The target is the nitrate reductase molybdenum cofactor assembly chaperone from an Acidobacteriota bacterium.

Target sequence: MQVSTRTNCFCILEQFSEILSYPRDDYLQRVDACRSLTGEIDREAAKDLRDFSACVCDLTIEGVQEVYVQTFDLNPICALEVGWQLYGDNYERGNFLVNMRQELKRCGVPENSELPDHISHVLPLLARMNGATAGSLARESVIPALSKMLAAIAGKDSPYEKVLKALSRVLESVWRDSAQEASHD

Starting minibinder: MKSAYRIIREFRLAYKKARAKGGLIQFEAYISGDSSFEELASEIKEIVKAFEKLFEELKEIVLS

A model of the two together, with the target as the first chain:
């Protein structure tokens, strides 16, 4: 029923999906909502989102859109397509795209203008899939792809590095650390 | 009025879709065994190469 954590995790992933989409509407308000919810499970991730908000809070929506385009669209190595980060443009990505489209339909996640393997589609899937399936997708695909995205954005002086770092912490908190055997630190 | 960055955004979306379509067509060729899909995938790859070249030129204009 629930993804390895509570309903709050579902809301957090949906908020990250929105702030990693092309900025629209009340973008800063959505960032603040994401930060507040994230703080309930990882304070360092919430701090990263606070730092992101500080970098963009004085920009118009057009200004934030320019930062987004500069970070991602102008730097293909930083692409937010999970399948591309894992496989590049080969047959295996084609298979991944088919699978993601099928899961989007099954889970009732509407497709936006991005490809099915874009992070803005995959994060809602993690929030809505059953726990075992979500865990496999997170550990085998999303976390490894996010690691590549972080390596690509490192040193680019983009505020979006903070968003990706925060997302990485949240995913690790939920799926990498879900093995709760007797950690006594 | 559109900015240069919005035009680049639209171009990038079209480019990403063309690349993904090539991969999907290759996947279809693989599962069906139909060589006509291989020819179509090859044509899509040439279109993608043209997009890559134009995109690099646009990046130089915007980043200069």
């Amino acid at each position: 029923m629930q993804v390895s954590t509570r309903t709050n995790c579902f809301c957090i992933l949906e908020q990250f999906s929105e702030i990693l989409s092309y900025p629209r509407d009340d973008y800063l308000q959505r960032v603040d909502a994401c930060r507040s919810l994230t703080g309930e499970i990882d304070r360092e991730a919430a701090k990263d989102l606070r730092d992101f908000s500080a970098c963009v809070c004085d920009l118009t929506i057009e200004g934030v859109q320019e930062v987004y385009v500069q970070t991602f669209d102008l730097n293909p190595i930083c692409a937010l397509e999970v399948g591309w980060q894992l496989y590049g443009d080969n047959y295996e990505r084609g298979n991944f795209l088919v699978n993601m489209r099928q899961e989007l339909k099954r889970c009732g996640v509407p497709e936006n203008s991005e490809l099915p393997d874009h992070i803005s589609h995959v994060l809602p899937l993690l929030a809505r899939m059953n726990g075992a399936t979500a865990g496999s997708l997170a550990r085998e695909s999303v976390i490894p792809a996010l690691s590549k995205m972080l390596a690509a954005i490192a040193g680019k002086d983009s505020p979006y590095e903070k968003v990706l770092k925060a997302l990485s912490r949240v995913l690790e908190s939920v799926w990498r650390d879900s093995a709760q055997e007797a950690s006594h630190d | 009025m559109k900015s240069a960055y919005r035009i680049i955004r639209e171009f990038r979306l079209a480019y990403k879709k063309a690349r993904a379509k090539g991969g999907l067509i290759q996947f279809e060729a693989y599962i069906s065994g139909d060589s006509s899909f291989e020819e179509l995938a090859s044509e899509i790859k040439e279109i993608v190469k043209a997009f890559e070249k134009l995109f690099e030129e646009l990046k130089e204009i915007v980043l200069s």

All structures and changes in binding below are computed predictions, not measurements.

## Step 1

The binder's Y5Q change replaces a ring lying against target E66, V69 and Q70. A20L enlarges a residue touching target L115, and F55Y alters one grazing target D73 and L74.

Following these changes, the binder is predicted to bind far more weakly. No reliable pose emerges to show why, though losing the ring may contribute. The starting design remains the incumbent, the best so far.

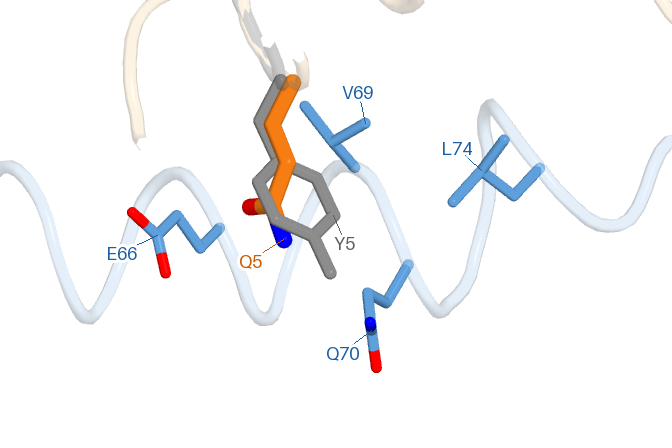
Y5Q overlaid on the earlier pose near target E66, V69 and Q70, with the old side chain gray, the new orange and the target blue. Each close-up shows one of several predicted models, with close polar atoms joined by dashes; some don't hold up in repeat predictions, and the text doesn't count them.

## Step 2

R9H removes salt bridges to target D73 and E114. R12F alters a contact with target D73 and P76, and F27Y one with target Y91, G94, N95 and V98.

When you put these in, predicted affinity roughly holds, and the incumbent stays. Binder H9 hydrogen-bonds to both acids and Y27 to target N95, perhaps offsetting the lost bridges. Binder F12 meets target D73 and L74.

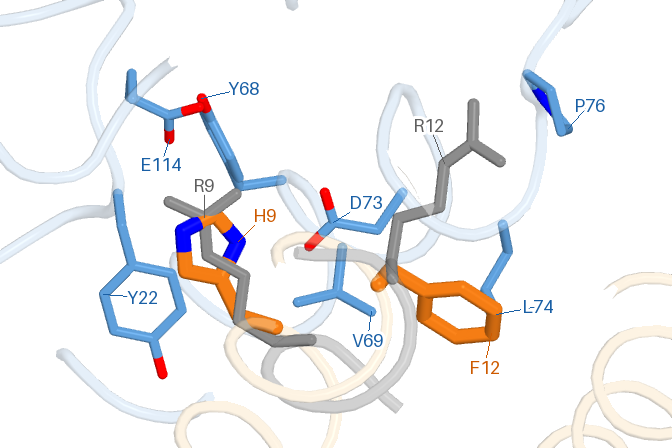
R9H and R12F near target Y22, D73, L74 and E114.

## Step 3

R9A removes the same salt bridges, L24A trims a contact with target G94 and L97, and K59L replaces a lysine resting on target L74.

With these changes, modelled binding weakens sharply, and they are dropped. The pose is uncertain, but alanine, unlike histidine, offers the two acids no side-chain hydrogen bonds, which may matter.

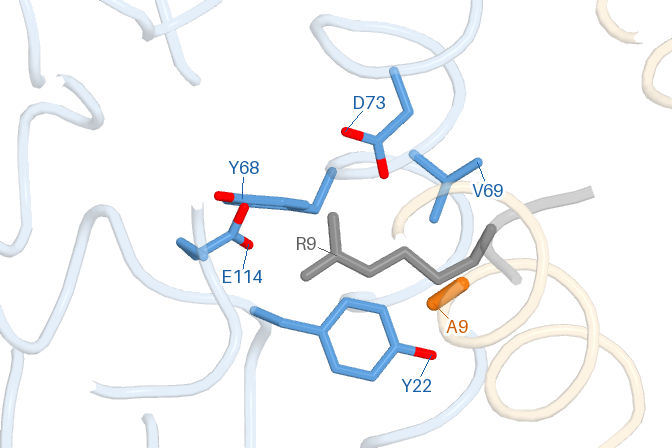
R9A near target Y22, D73 and E114.

## Step 4

K16V removes salt bridges to target E81 and E114, while L24F and F27L swap residues lying along the target's Y91 to V98 helix.

Within the binder, these changes decrease predicted affinity and are discarded. Binder V16 touches target L115 and F24 adds target V98, but L27 finds no lasting contact. The lost charge pairs and the lost packing are both plausible causes.

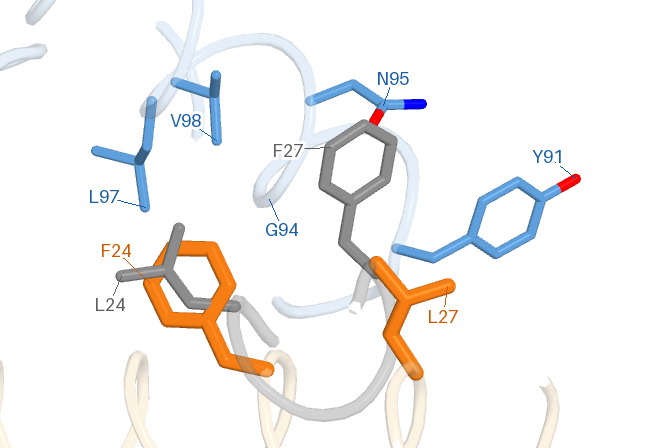
F27L and L24F near target Y91, G94, L97 and V98.

## Step 5

R19S removes an arginine that touches target W84 and pairs with D89. A20K adds charge beside target L115, and L24M alters the contact with target G94 and L97.

Following these changes, the binder is expected to bind more weakly, so the incumbent stands. There is no dependable pose, though lysine may suit its hydrophobic neighbour poorly.

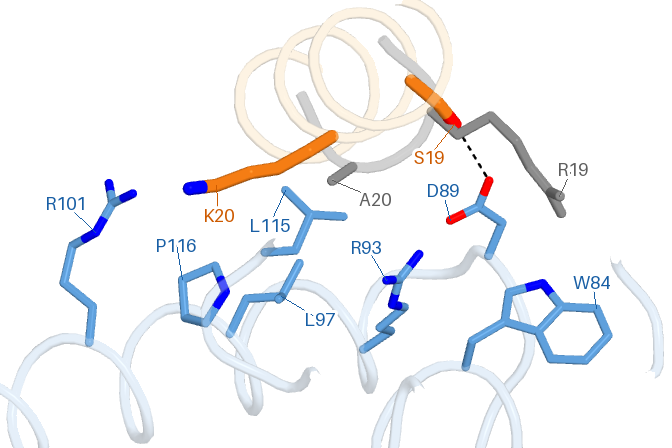
A20K and R19S near target W84, D89 and L115.

## Step 6

Y5L removes the tyrosine hydrogen-bonded to target Q70, L13E replaces a leucine brushing target S113 and E114, and K59Y alters the contact with target L74.

When you make these changes, predicted affinity falls, and none is kept. The binder cannot be placed confidently, so lost ring packing and repulsion from target E114 are only guesses.

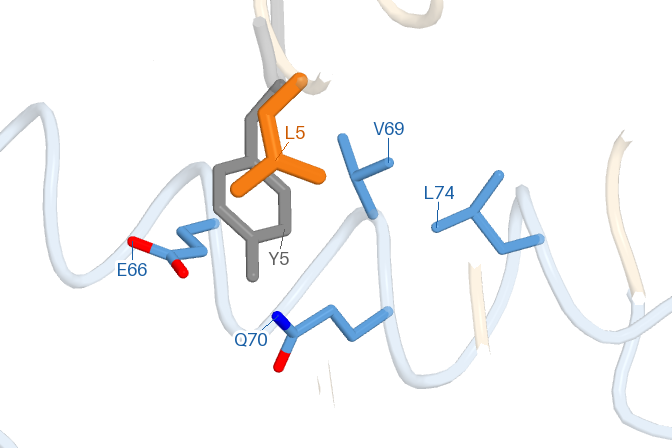
Y5L near target E66, V69 and Q70.

## Step 7

K16E reverses the charge facing target E81 and E114, R19T removes the bridge to target D89, and Y30Q replaces a ring against target Y91.

With these, computed binding weakens greatly, and the incumbent stays. No trustworthy pose results, but placing an acid between two acids is a likely penalty.

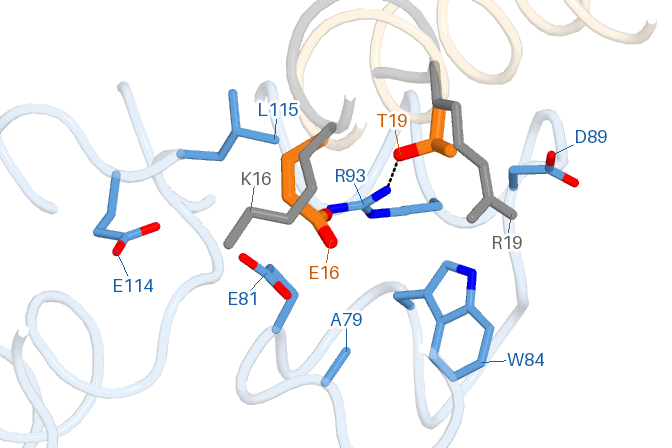
K16E and R19T near target E81, D89 and E114.

## Step 8

Y5W enlarges the ring on target E66, V69 and Q70. R19S shortens the partner of target D89, and Y30F removes a hydroxyl beside target Y91.

These changes leave predicted affinity about the same and are not adopted. Binder W5 hydrogen-bonds to target E66 and reaches L74, S19 hydrogen-bonds to target D89, and F30 keeps its contact. The new interactions may make up for the missing salt bridge.

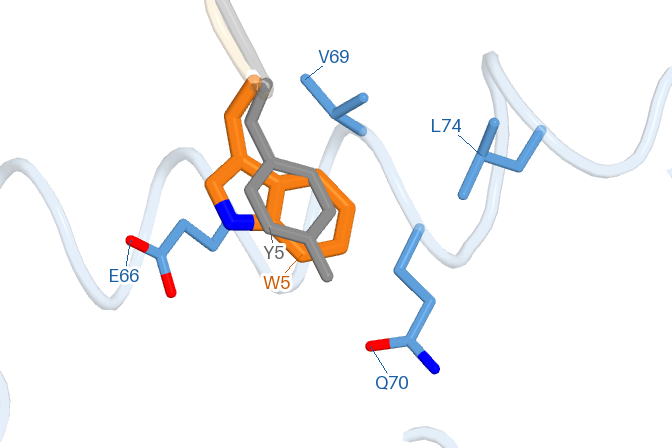
Y5W near target E66, V69, Q70 and L74.

## Step 9

L24I reshapes the contact with target G94 and L97. F27N replaces the ring on target Y91, G94, N95 and V98, and Y30H shrinks the other ring against Y91.

Following these changes, the binder is predicted to bind more strongly and becomes the incumbent. Binder I24 keeps target L97, N27 keeps all its partners but V98, and H30 keeps target Y91. Smaller polar residues may suit this partly polar helix, but the contacts don't explain the gain.

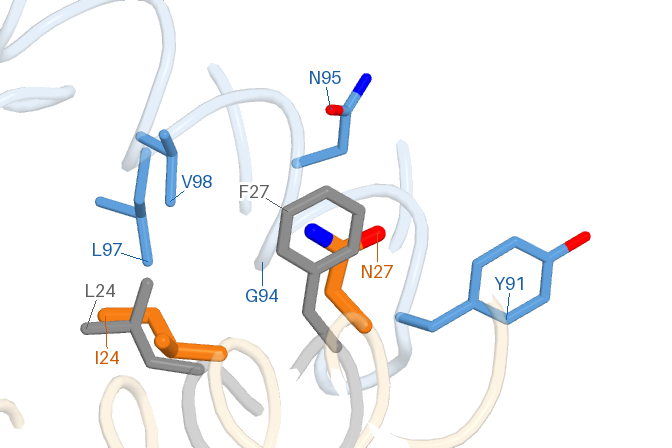
F27N and L24I near target Y91, G94, N95 and L97.

## Step 10

R12F replaces an arginine against target D73 and P76. K17H alters a residue just brushing target S113 and L115, and G23A one skimming target N90, Y91 and G94.

When you put these in, predicted affinity rises greatly, and all three carry forward. Binder H17 hydrogen-bonds to the target's S113 backbone and rests on L115, A23 meets target R93, and F12 keeps target D73. Alanine may also steady the binder's helix, though no single change can take the credit.

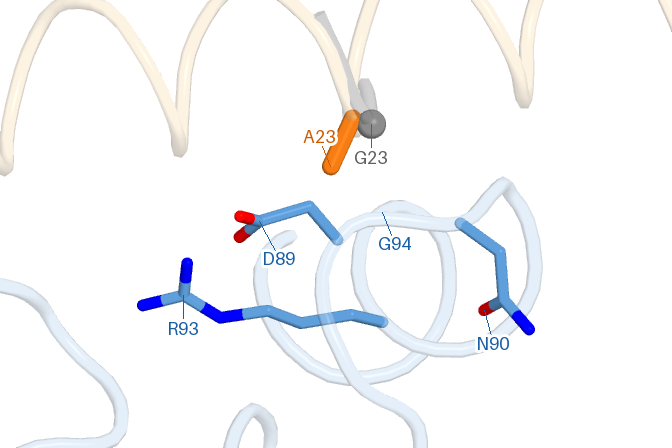
G23A near target D89, N90, R93 and G94.

## Step 11

H17I removes that hydrogen bond to target S113, A23L adds bulk against target R93, and K59W enlarges the residue on target L74.

With these, modelled binding weakens severely, so the step 10 design stays. No credible pose is available, but the missing bond or crowding could be responsible.

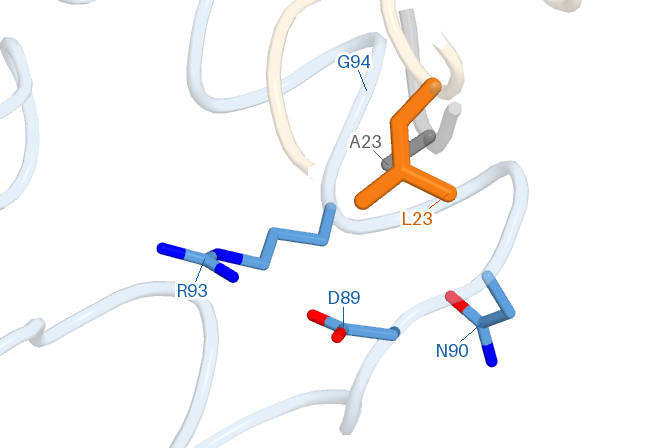
A23L near target D89, N90, R93 and G94.

## Step 12

Y5F deletes the hydroxyl bonded to target Q70, R19M neutralizes the partner of target D89, and N27Y restores a ring against target Y91, G94 and N95.

Within the binder, these changes lower predicted affinity and are dropped. All three residues keep their packing partners, which points to the lost hydrogen bond or salt bridge, or to a preference for asparagine at 27.

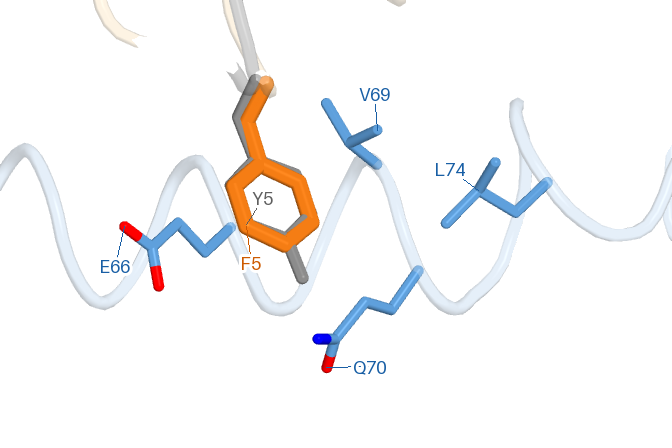
Y5F near target E66, V69 and Q70.

## Step 13

K2S and K59Q replace lysines touching target E62 and L74 respectively, and R19W replaces the arginine paired with target D89.

Following these changes, the binder is predicted to bind much more weakly, and the incumbent stands. Binder S2 hydrogen-bonds to target E66, and W19 and Q59 keep their neighbours, but binder I8, A23 and N27 each lose a contact. Shedding three positive charges against an acidic surface probably hurts.

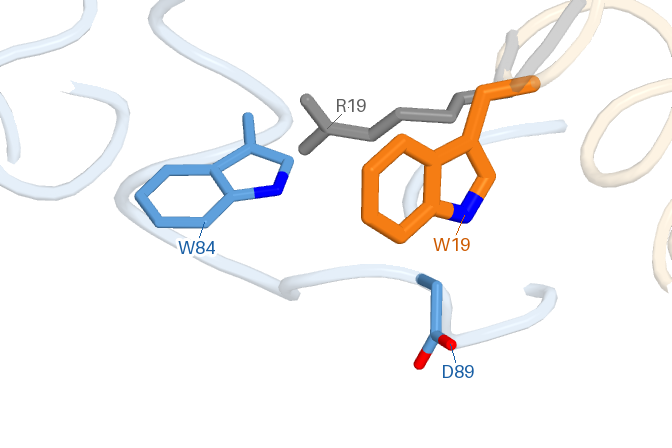
R19W near target W84 and D89.

## Step 14

L13M alters a residue grazing target S113 and E114, R19L removes the bridge to target D89, and L63M replaces a leucine on target L74.

When you make these changes, computed affinity falls, and none is kept. Binder M13 settles against both its neighbours and L19 still touches target D89, but M63 nearly leaves target L74. The added packing apparently cannot cover the losses.

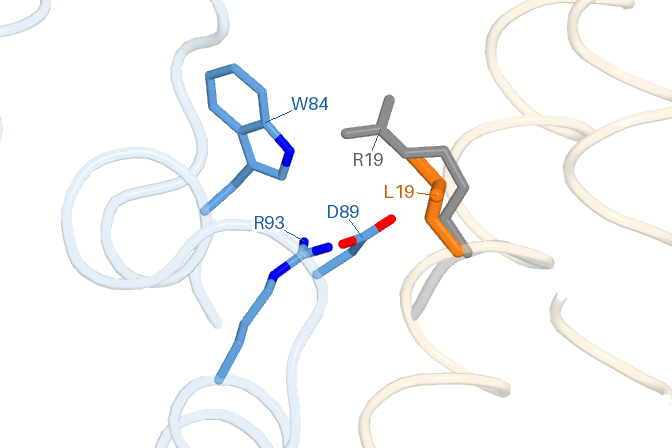
R19L near target W84, D89 and R93.

## Step 15

K16S removes the bridges to target E81 and E114, A23Y enlarges the residue on target R93, and H30N alters the contact with target Y91.

With these, predicted binding weakens sharply, and the incumbent stays. Binder Y23 hydrogen-bonds to target D89 and N30 keeps its partner, but S16 hardly reaches the target. Every variant lacking binder K16 has fared worse, so its loss is the main suspect.

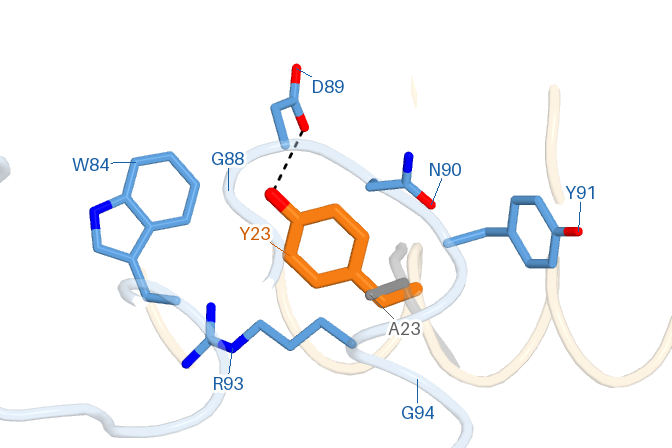
A23Y near target D89, N90 and R93.

## Step 16

F12Y adds a hydroxyl beside target D73, R19I removes the bridge to target D89, and A23V enlarges the residue on target R93.

These changes leave expected affinity essentially unaltered and are not adopted. Binder Y12 and I19 keep their packing partners, V23 meets target D89, N90 and G94, and I24 gains target V98. Extra packing may compensate for the charge pair.

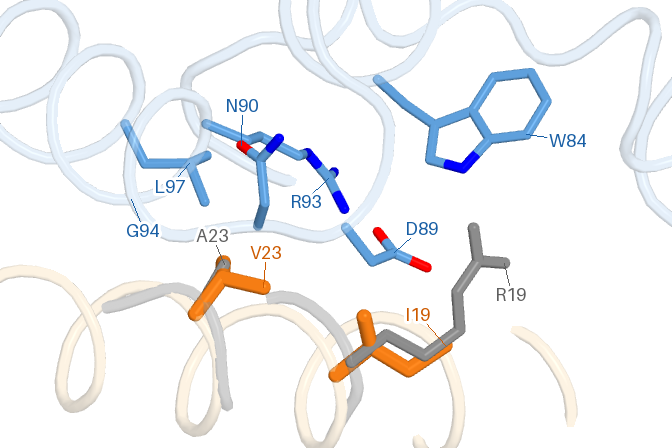
A23V and R19I near target D89, N90, R93 and G94.

## Step 17

R9H again replaces the arginine bridging target D73 and E114. L13K alters a light contact with target S113 and E114, and H30Y restores tyrosine against target Y91.

Following these changes, the binder is predicted to bind more weakly, so they are discarded. Binder H9 hydrogen-bonds to both acids and K13 to target S113, and Y30 keeps its partner, while binder Y5 loses target Q70. That loss also occurs in the neutral step 2, so the accompanying changes may make the difference.

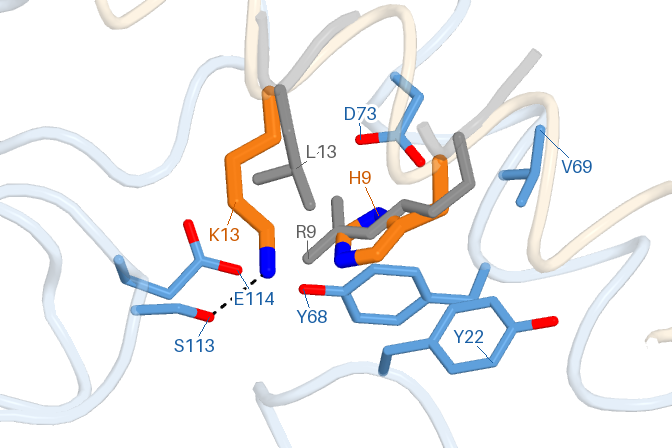
R9H and L13K near target D73, S113 and E114.

## Step 18

F12K replaces the ring on target D73, L13Y enlarges the residue brushing target S113 and E114, and L63S shortens the one on target L74.

When you put these in, predicted affinity falls. Binder K12 hydrogen-bonds to the target's D73 backbone and Y13 touches target S113, but S63 disengages and binder I8 loses target V69. Reduced hydrophobic contact is a plausible cause.

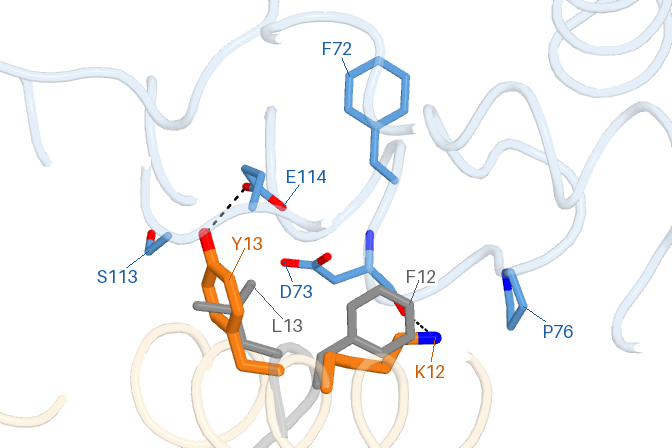
F12K and L13Y near target D73, P76, S113 and E114.

## What this target wants

The best design comes from step 10 and carries R12F, K17H, G23A, L24I, F27N and Y30H: MKSAYRIIREFFLAYKHARAKGAIIQNEAHISGDSSFEELASEIKEIVKAFEKLFEELKEIVLS

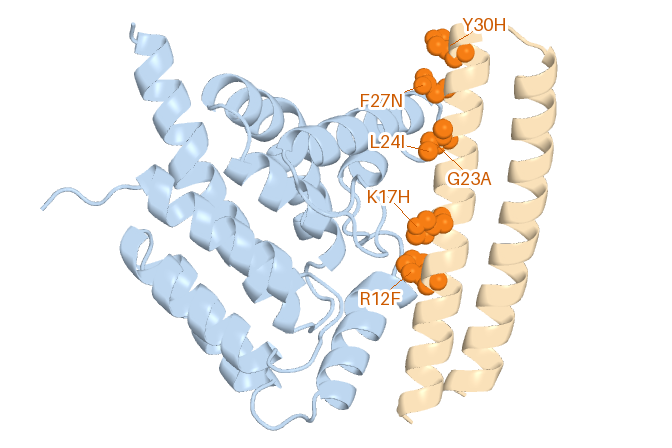
The final complex, with the target pale blue, the binder pale orange and the changed side chains as orange spheres.

The predictions favor a first helix that presents positive charges to the target's acids: R9 to D73 and E114, K16 to E81 and E114, and R19 to D89. Binder R19 looks replaceable in some combinations that add contacts. Position 5 seems to prefer an aromatic that can hydrogen-bond, either tyrosine or tryptophan, while binder I8, K59 and L63 cover target L74.

The favored binder also has F12 against target D73, H17 at the target's S113 backbone, small residues at 20 and 23, and I24, N27 and H30 along the target's Y91 helix.

The predictions argue against removing or reversing the charge at binder 16, cutting 9 to alanine, dropping several positive charges together, or putting large side chains at 20 or 23. Because the changes always come in threes, each single-position preference remains an inference.